The target is an SCP2 domain-containing protein: MGQATEQFFAALPRRAPAVLRGPTDGTLQIDLTTGNRTEHWYVELAPGSAQVSREQRPAEATFTVGADLFEELADGRESALAAVFRNEATLSGNVLLFLLFRRFFPDPPGTRDPREVAREVVREQAGRSE

The starting binder is a nanobody, numbered sequentially along its chain: QLQLVESGGGLVQAGGSMRLSCAASGSFANYLVGWHRQAPGKQRELVAAIQNEYGLYDDSVKGRFTISRDNTKNTVYLQMNSLKVEDTAVYYCARSQRKNNWDFAYWGQGTQVTVSS

Predicted starting complex, target first:
Amino acid sequence: MGQATEQFFAALPRRAPAVLRGPTDGTLQIDLTTGNRTEHWYVELAPGSAQVSREQRPAEATFTVGADLFEELADGRESALAAVFRNEATLSGNVLLFLLFRRFFPDPPGTRDPREVAREVVREQAGRSE
Amino acid sequence: QLQLVESGGGLVQAGGSMRLSCAASGSFANYLVGWHRQAPGKQRELVAAIQNEYGLYDDSVKGRFTISRDNTKNTVYLQMNSLKVEDTAVYYCARSQRKNNWDFAYWGQGTQVTVSS
Repeated sequence: MGQATEQFFAALPRRAPAVLRGPTDGTLQIDLTTGNRTEHWYVELAPGSAQVSREQRPAEATFTVGADLFEELADGRESALAAVFRNEATLSGNVLLFLLFRRFFPDPPGTRDPREVAREVVREQAGRSE
Repeated sequence: QLQLVESGGGLVQAGGSMRLSCAASGSFANYLVGWHRQAPGKQRELVAAIQNEYGLYDDSVKGRFTISRDNTKNTVYLQMNSLKVEDTAVYYCARSQRKNNWDFAYWGQGTQVTVSS
């Protein structure tokens, strides 16, 4: 397990108030694989809150990815959604929880400018009729 | 058995638009539905997926393709704009086996999309 991975999970509780502004809650299991071994991270998401533990528990969504690739996601060198599309990572369960959780990943270099981000926030708010 | 039927493919010039439809003999409600494509000599790749009202896109089609659904017709659509020659492929509709899962198990027969320069 690399340093970016450890820092990513350690920062989730601190970052949660800014990232998790909606009413959604749920449970997400993150499974990091290295050869035959799997490291388990359990994340409880709630409005303004992300609690992290190392237990293996049933969850509403499971994201499975190689430990080396996850280190790249945590550093913003790769995209989590792109990894799922390329079958380099696996997602099961409630996809909406994954969509919420991926907001914690940094964006890869050169993928967004501040004006594009602002327009996406406006579109998200306008498209949310839930 | 759940059956999926794609339609709407054909020949289109680069820069043009096309809309694919995927009609199901059963419900799409709470299932993941994806549009995949396979170009000659290449592996089948997922290009867009939808769960409920949330669309997800591969980087190669983001901003050009839009996936949507009509639950009253058990139909999922792929609107393809700004088409490029490299979008030429057989496009397949697929639905997940389980609700809220990324386990595509039911497939249509495909519809050919050919983009000419």

Every structure and binding effect described here is a computational prediction, not a measurement.

D58F, applied to the starting binder, yields a far looser predicted complex. In CDR2, D58 rests against F85 on a target helix, whereas the mutant cannot be placed on the target with confidence. A rigid ring may be too bulky for this spot.

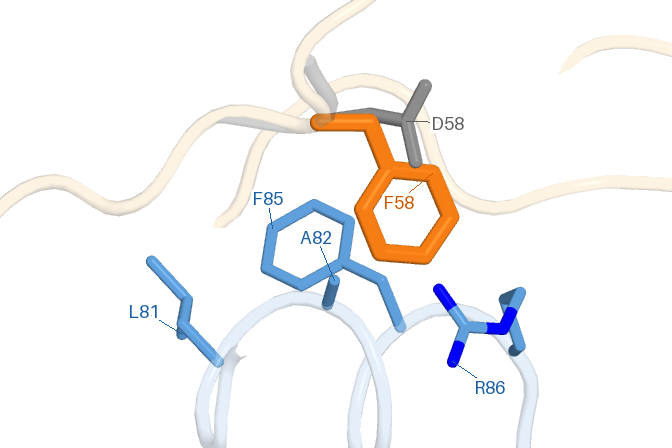
D58F laid onto the earlier pose, with the old side chain gray, the new one orange, and target L81, A82, F85 and R86 blue. Dashes in these pictures mark polar contacts in a single prediction; a bond that most other predictions lack is treated as absent in the text.

Once Y54G and N101V are made, the modeled interaction is severely undermined, and no reliable pose remains. In the starting binder, Y54 of CDR2 lies on target L99, while N101 of CDR3 meets target S92 and hydrogen-bonds to the G93 backbone. Losing either the ring or the amide could be responsible.

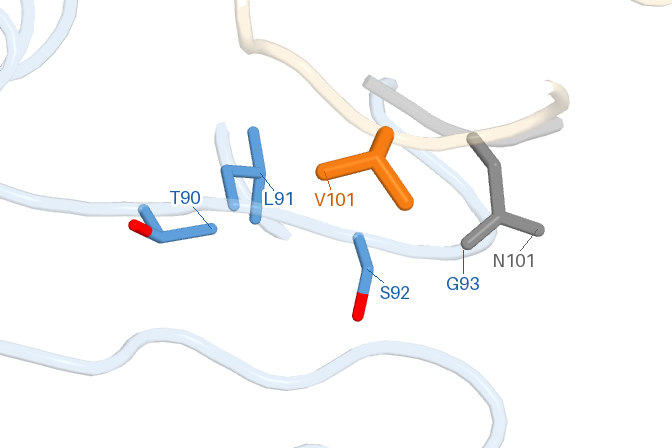
N101V beside target T90, L91, S92 and G93.

When N100Y is modeled, the complex is greatly stabilized, and this mutant becomes the current lead. N100 in CDR3 only grazes the target loop at G93 and N94, but Y100 sits against G93 and forms a main-chain hydrogen bond with it. The binder shifts, so that its Q51 bonds to the backbone of target G93 and V95, and its L56 gains a contact with V95 as W102 loses one. The ring probably helps by settling CDR3 where the backbones can pair.

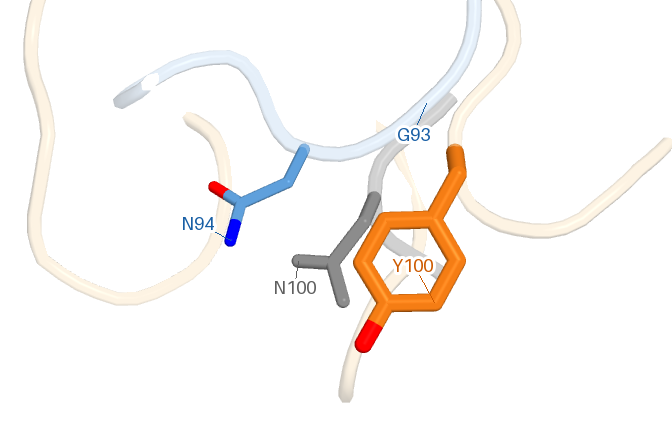
N100Y beside target G93 and N94.

Y57K with N101Y likely makes the binder much looser than the current lead. Position 57 in CDR2 only brushes target L81 and F85 with either side chain. N101, by now just skimming target L91 and S92, gives way to a tyrosine that lies against S92, and the pose moves. These contacts do not explain so large a loss.

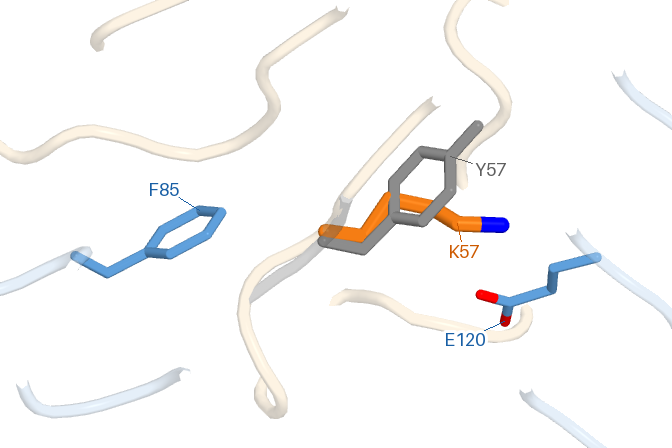
Y57K near target F85 and E120, with the old binder laid onto the new pose.

Q51V sends predicted binding up and joins N100Y in the current lead. This CDR2 position gives up its hydrogen bonds to target G93 and V95, along with its packing against V95, and meets the helical L96 instead. As the pose adjusts, binder Y100 moves its main-chain bond from G93 to V95 and also leans on L96, while binder N101 settles against G93 and L56 leaves V95. A compact nonpolar group beside the target's leucine seems worth more than the glutamine's bonds.

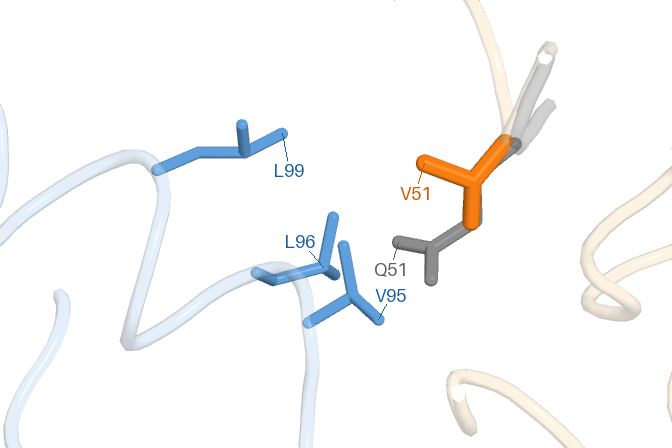
Q51V near target V95, L96 and L99, with the old binder laid onto the new pose.

Between the current lead and a mutant carrying Y54S and N101F, the better predicted binder is the lead. Y54 covers target L96 and L99, whereas serine scarcely reaches L99. F101 still touches target G93 but lacks the amide that bonded to its backbone. Both losses are plausible costs, and this pair cannot separate them.

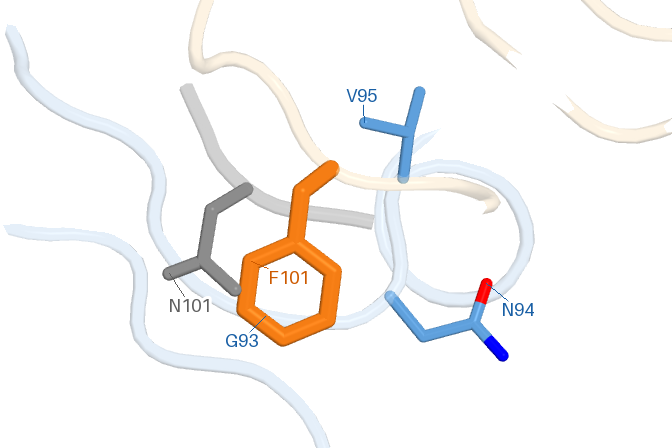
N101F beside target G93, N94 and V95.

V51Y, applied to the current lead, yields a far looser binder in the model. The tyrosine reaches target L99 as well as L96, and binder W102 gains a main-chain bond to target G93, but the shifted pose takes binder Y54 off L96. The large ring probably competes with Y54 for the same surface.

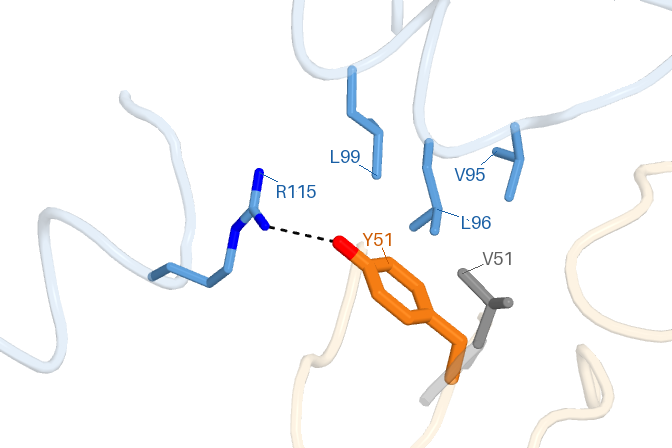
V51Y with target V95, L96, L99 and R115.

Once L56I and D58S are made, the predicted interaction is weakened. In CDR2, L56 spans target L81, F85 and L99, and isoleucine keeps only the first two. S58 stays against F85 as the aspartate did. Leucine's shape may be what bridges this hydrophobic patch, though the serine could share the blame.

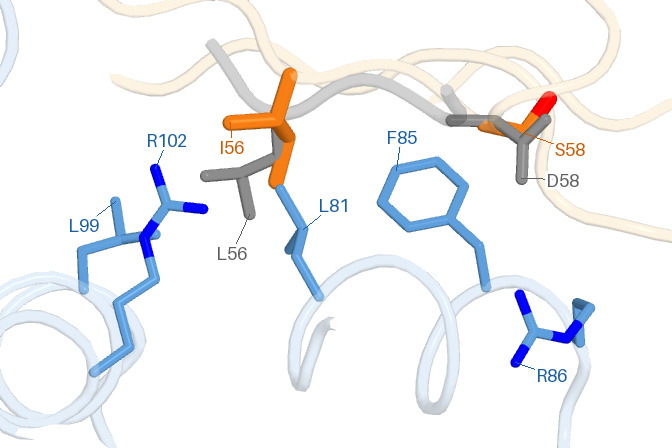
L56I and D58S with target L81, F85, R86, L99 and R102.

When W102F is modeled, the complex is destabilized. The CDR3 tryptophan contacts target V84, F85, L91 and V95, while phenylalanine retains only V84 and V95. Binder L32 and V51 pick up contacts with V95, but these apparently cannot replace the broad face of the indole.

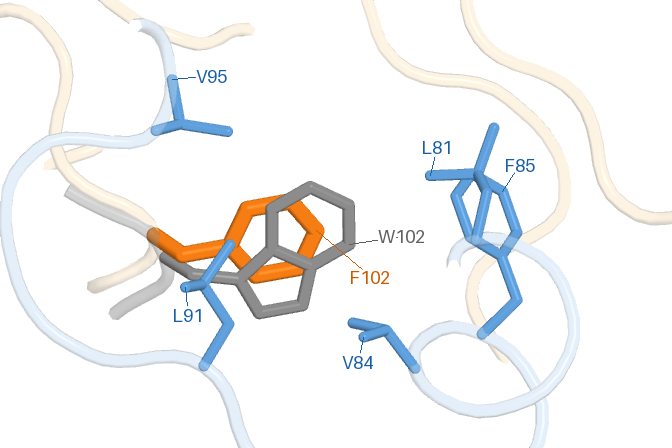
W102F among target L81, V84, F85, L91 and V95.

F28V likely leaves the binder neither tighter nor looser, so the current lead stands. Neither side chain at this CDR1 position makes lasting contact with the target, which fits the lack of effect.

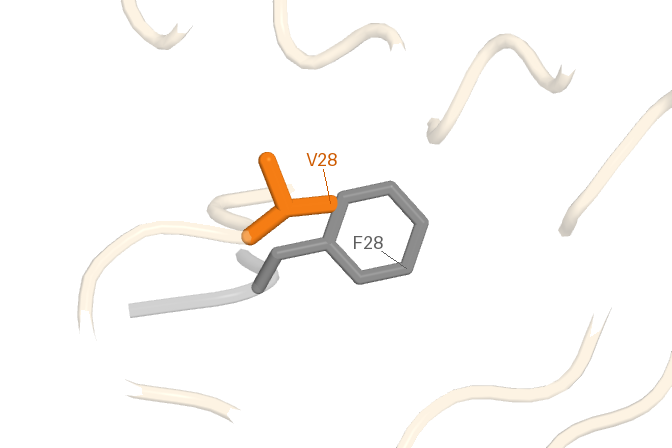
F28V, with no target residue near enough to draw.

With V51I and D58I on the binder, computed binding is down against the current lead. Position 51 still meets target L96 and position 58 still meets target F85, so the contacts offer no explanation. Either isoleucine might fit its site less comfortably.

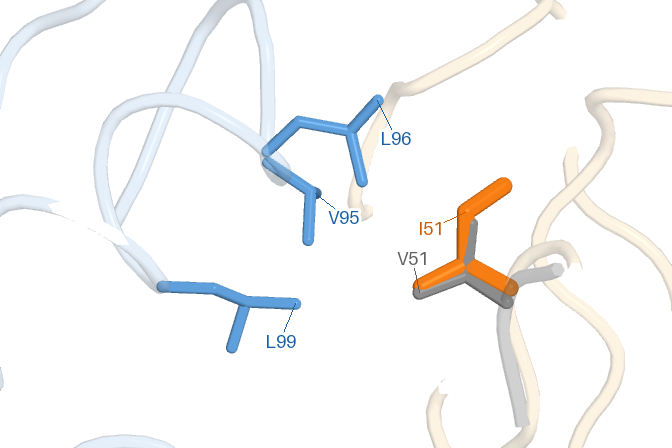
V51I beside target V95, L96 and L99.

Of the current lead and a mutant with N52L and Y100G, the lead is expected to bind better. L52 in CDR2 turns a glancing contact with target L96 into a full one. G100 keeps the main-chain bond to target V95 but has no ring to lay on L96. Binder W102 also trades its contact with target F85 for a backbone bond to G93. Losing the ring and loosening CDR3 could account for the drop, but neither substitution is isolated.

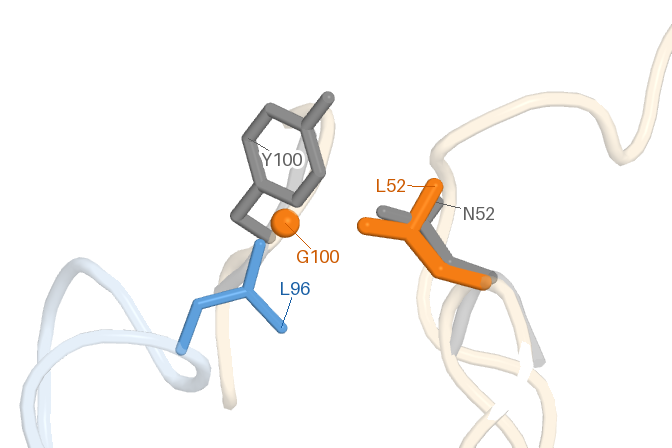
Y100G and N52L around target L96, with the old binder laid onto the new pose.

D58V, applied alone, yields a looser predicted binder. Valine touches target F85 just as aspartate does, so simply making this position hydrophobic does not help. Branching close to the backbone may be unwelcome here, which would also fit the earlier mutant containing D58I.

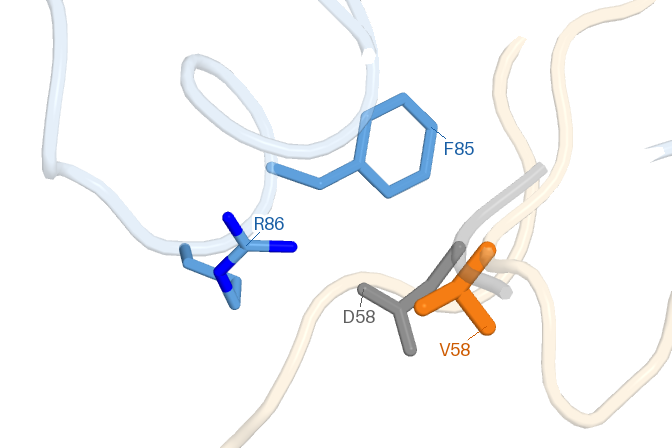
D58V beside target F85 and R86.

Once L56W is made, the computed interaction is badly undermined, leaving no trustworthy pose. Leucine fits among target L81, F85 and L99, and an indole is presumably too large for that space.

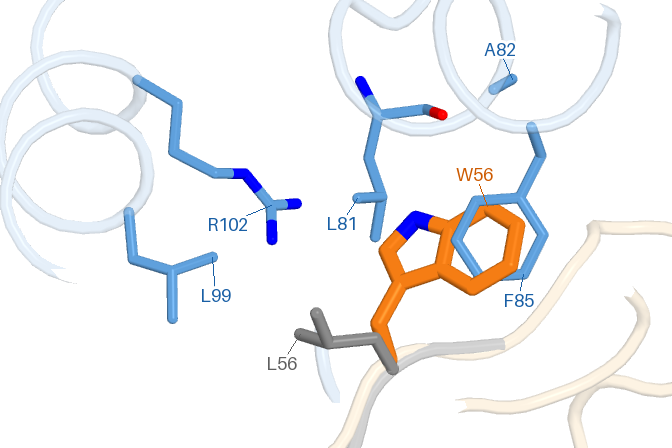
L56W laid onto the earlier pose, with target L81, A82, F85, L99 and R102.

When D58M is modeled, the complex is essentially unaffected, and the current lead keeps its aspartate. Methionine preserves the contact with target F85, so the negative charge appears dispensable. Its flexible, unbranched chain may adapt where valine and phenylalanine cannot.

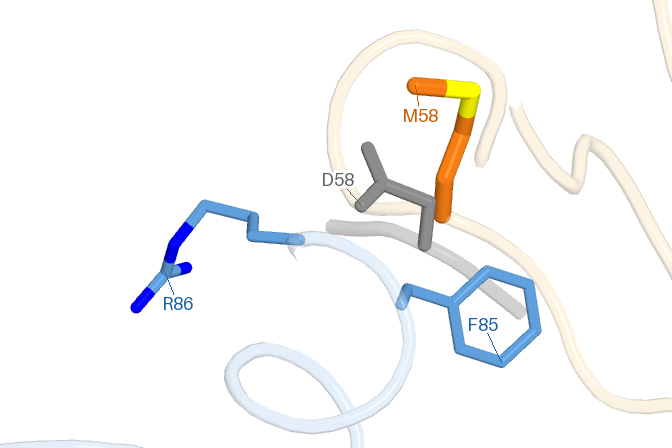
D58M beside target F85 and R86.

N52L with E53G likely makes the binder looser than the current lead. L52 again closes onto target L96, and position 53 has no persistent target contact before or after, so the contacts do not account for the loss. Glycine may make CDR2 too mobile, or the leucine, present in both weaker mutants at this position, may itself be unfavorable.

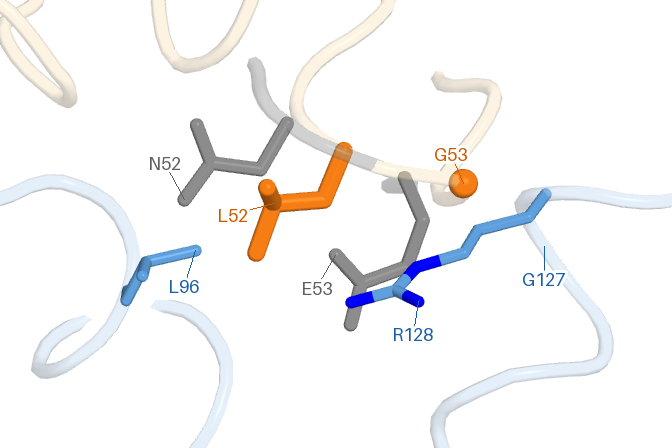
N52L and E53G with target L96, G127 and R128.

With F28V and G55L on the binder, predicted binding is up, and both enter the current lead. Neither position holds a steady target contact before or after. Since F28V alone was neutral, G55L is the likelier cause, alone or together with it, perhaps by restricting the CDR2 backbone. The pose shifts, and binder W102 leaves target F85 and gains a main-chain bond to G93. That same exchange occurred in a weaker mutant, so it cannot by itself explain the gain.

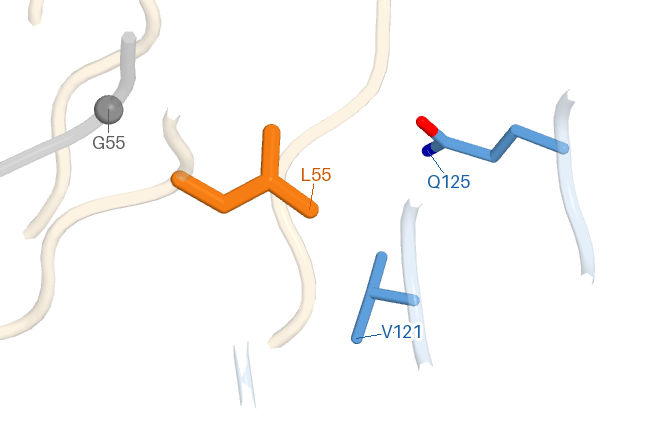
G55L with target V121 and Q125.

The best design overall carries F28V, Q51V, G55L and N100Y. It has a confidently modeled interface and is predicted to bind far better than the start.

Its sequence is: QLQLVESGGGLVQAGGSMRLSCAASGSVANYLVGWHRQAPGKQRELVAAIVNEYLLYDDSVKGRFTISRDNTKNTVYLQMNSLKVEDTAVYYCARSQRKYNWDFAYWGQGTQVTVSS

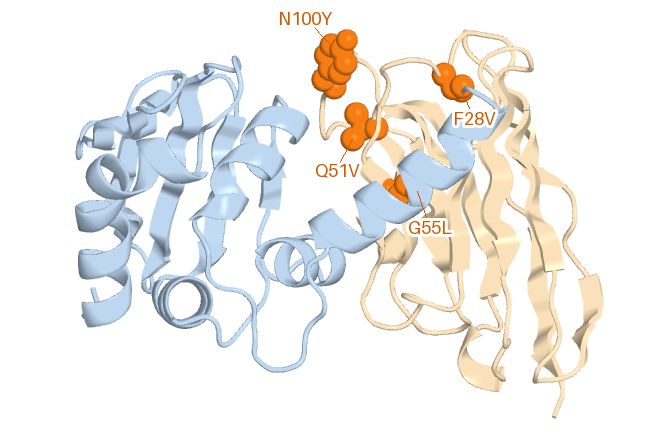
The whole final complex, with the target pale blue, the binder pale orange, and the side chains that differ from the start as orange spheres.

The predictions favor a binder that covers the target's hydrophobic helical surface and pairs with its backbone at G93 and V95. In CDR3, that means tyrosine at 100, lying on target L96 with a main-chain bond to V95, and tryptophan at 102, spanning target V84, L91 and V95 with a main-chain bond to G93. In CDR2, they favor a compact valine at 51 against target L96 and a leucine at 56 bridging target L81, F85 and L99, with leucine at 55 probably helping indirectly. Binder Y54, over target L96 and L99, and binder N101, against target G93, are worth keeping, although they were only changed in pairs. Target F85 is also covered by the binder's framework L46 and by position 58, where aspartate and methionine serve about equally.

The predictions argue against large rings at binder positions 51, 56 and 58, branching near the backbone at 58, and a smaller ring at 102. On this surface, a side chain of the fitting size and shape appears to count for more than added hydrophobic bulk.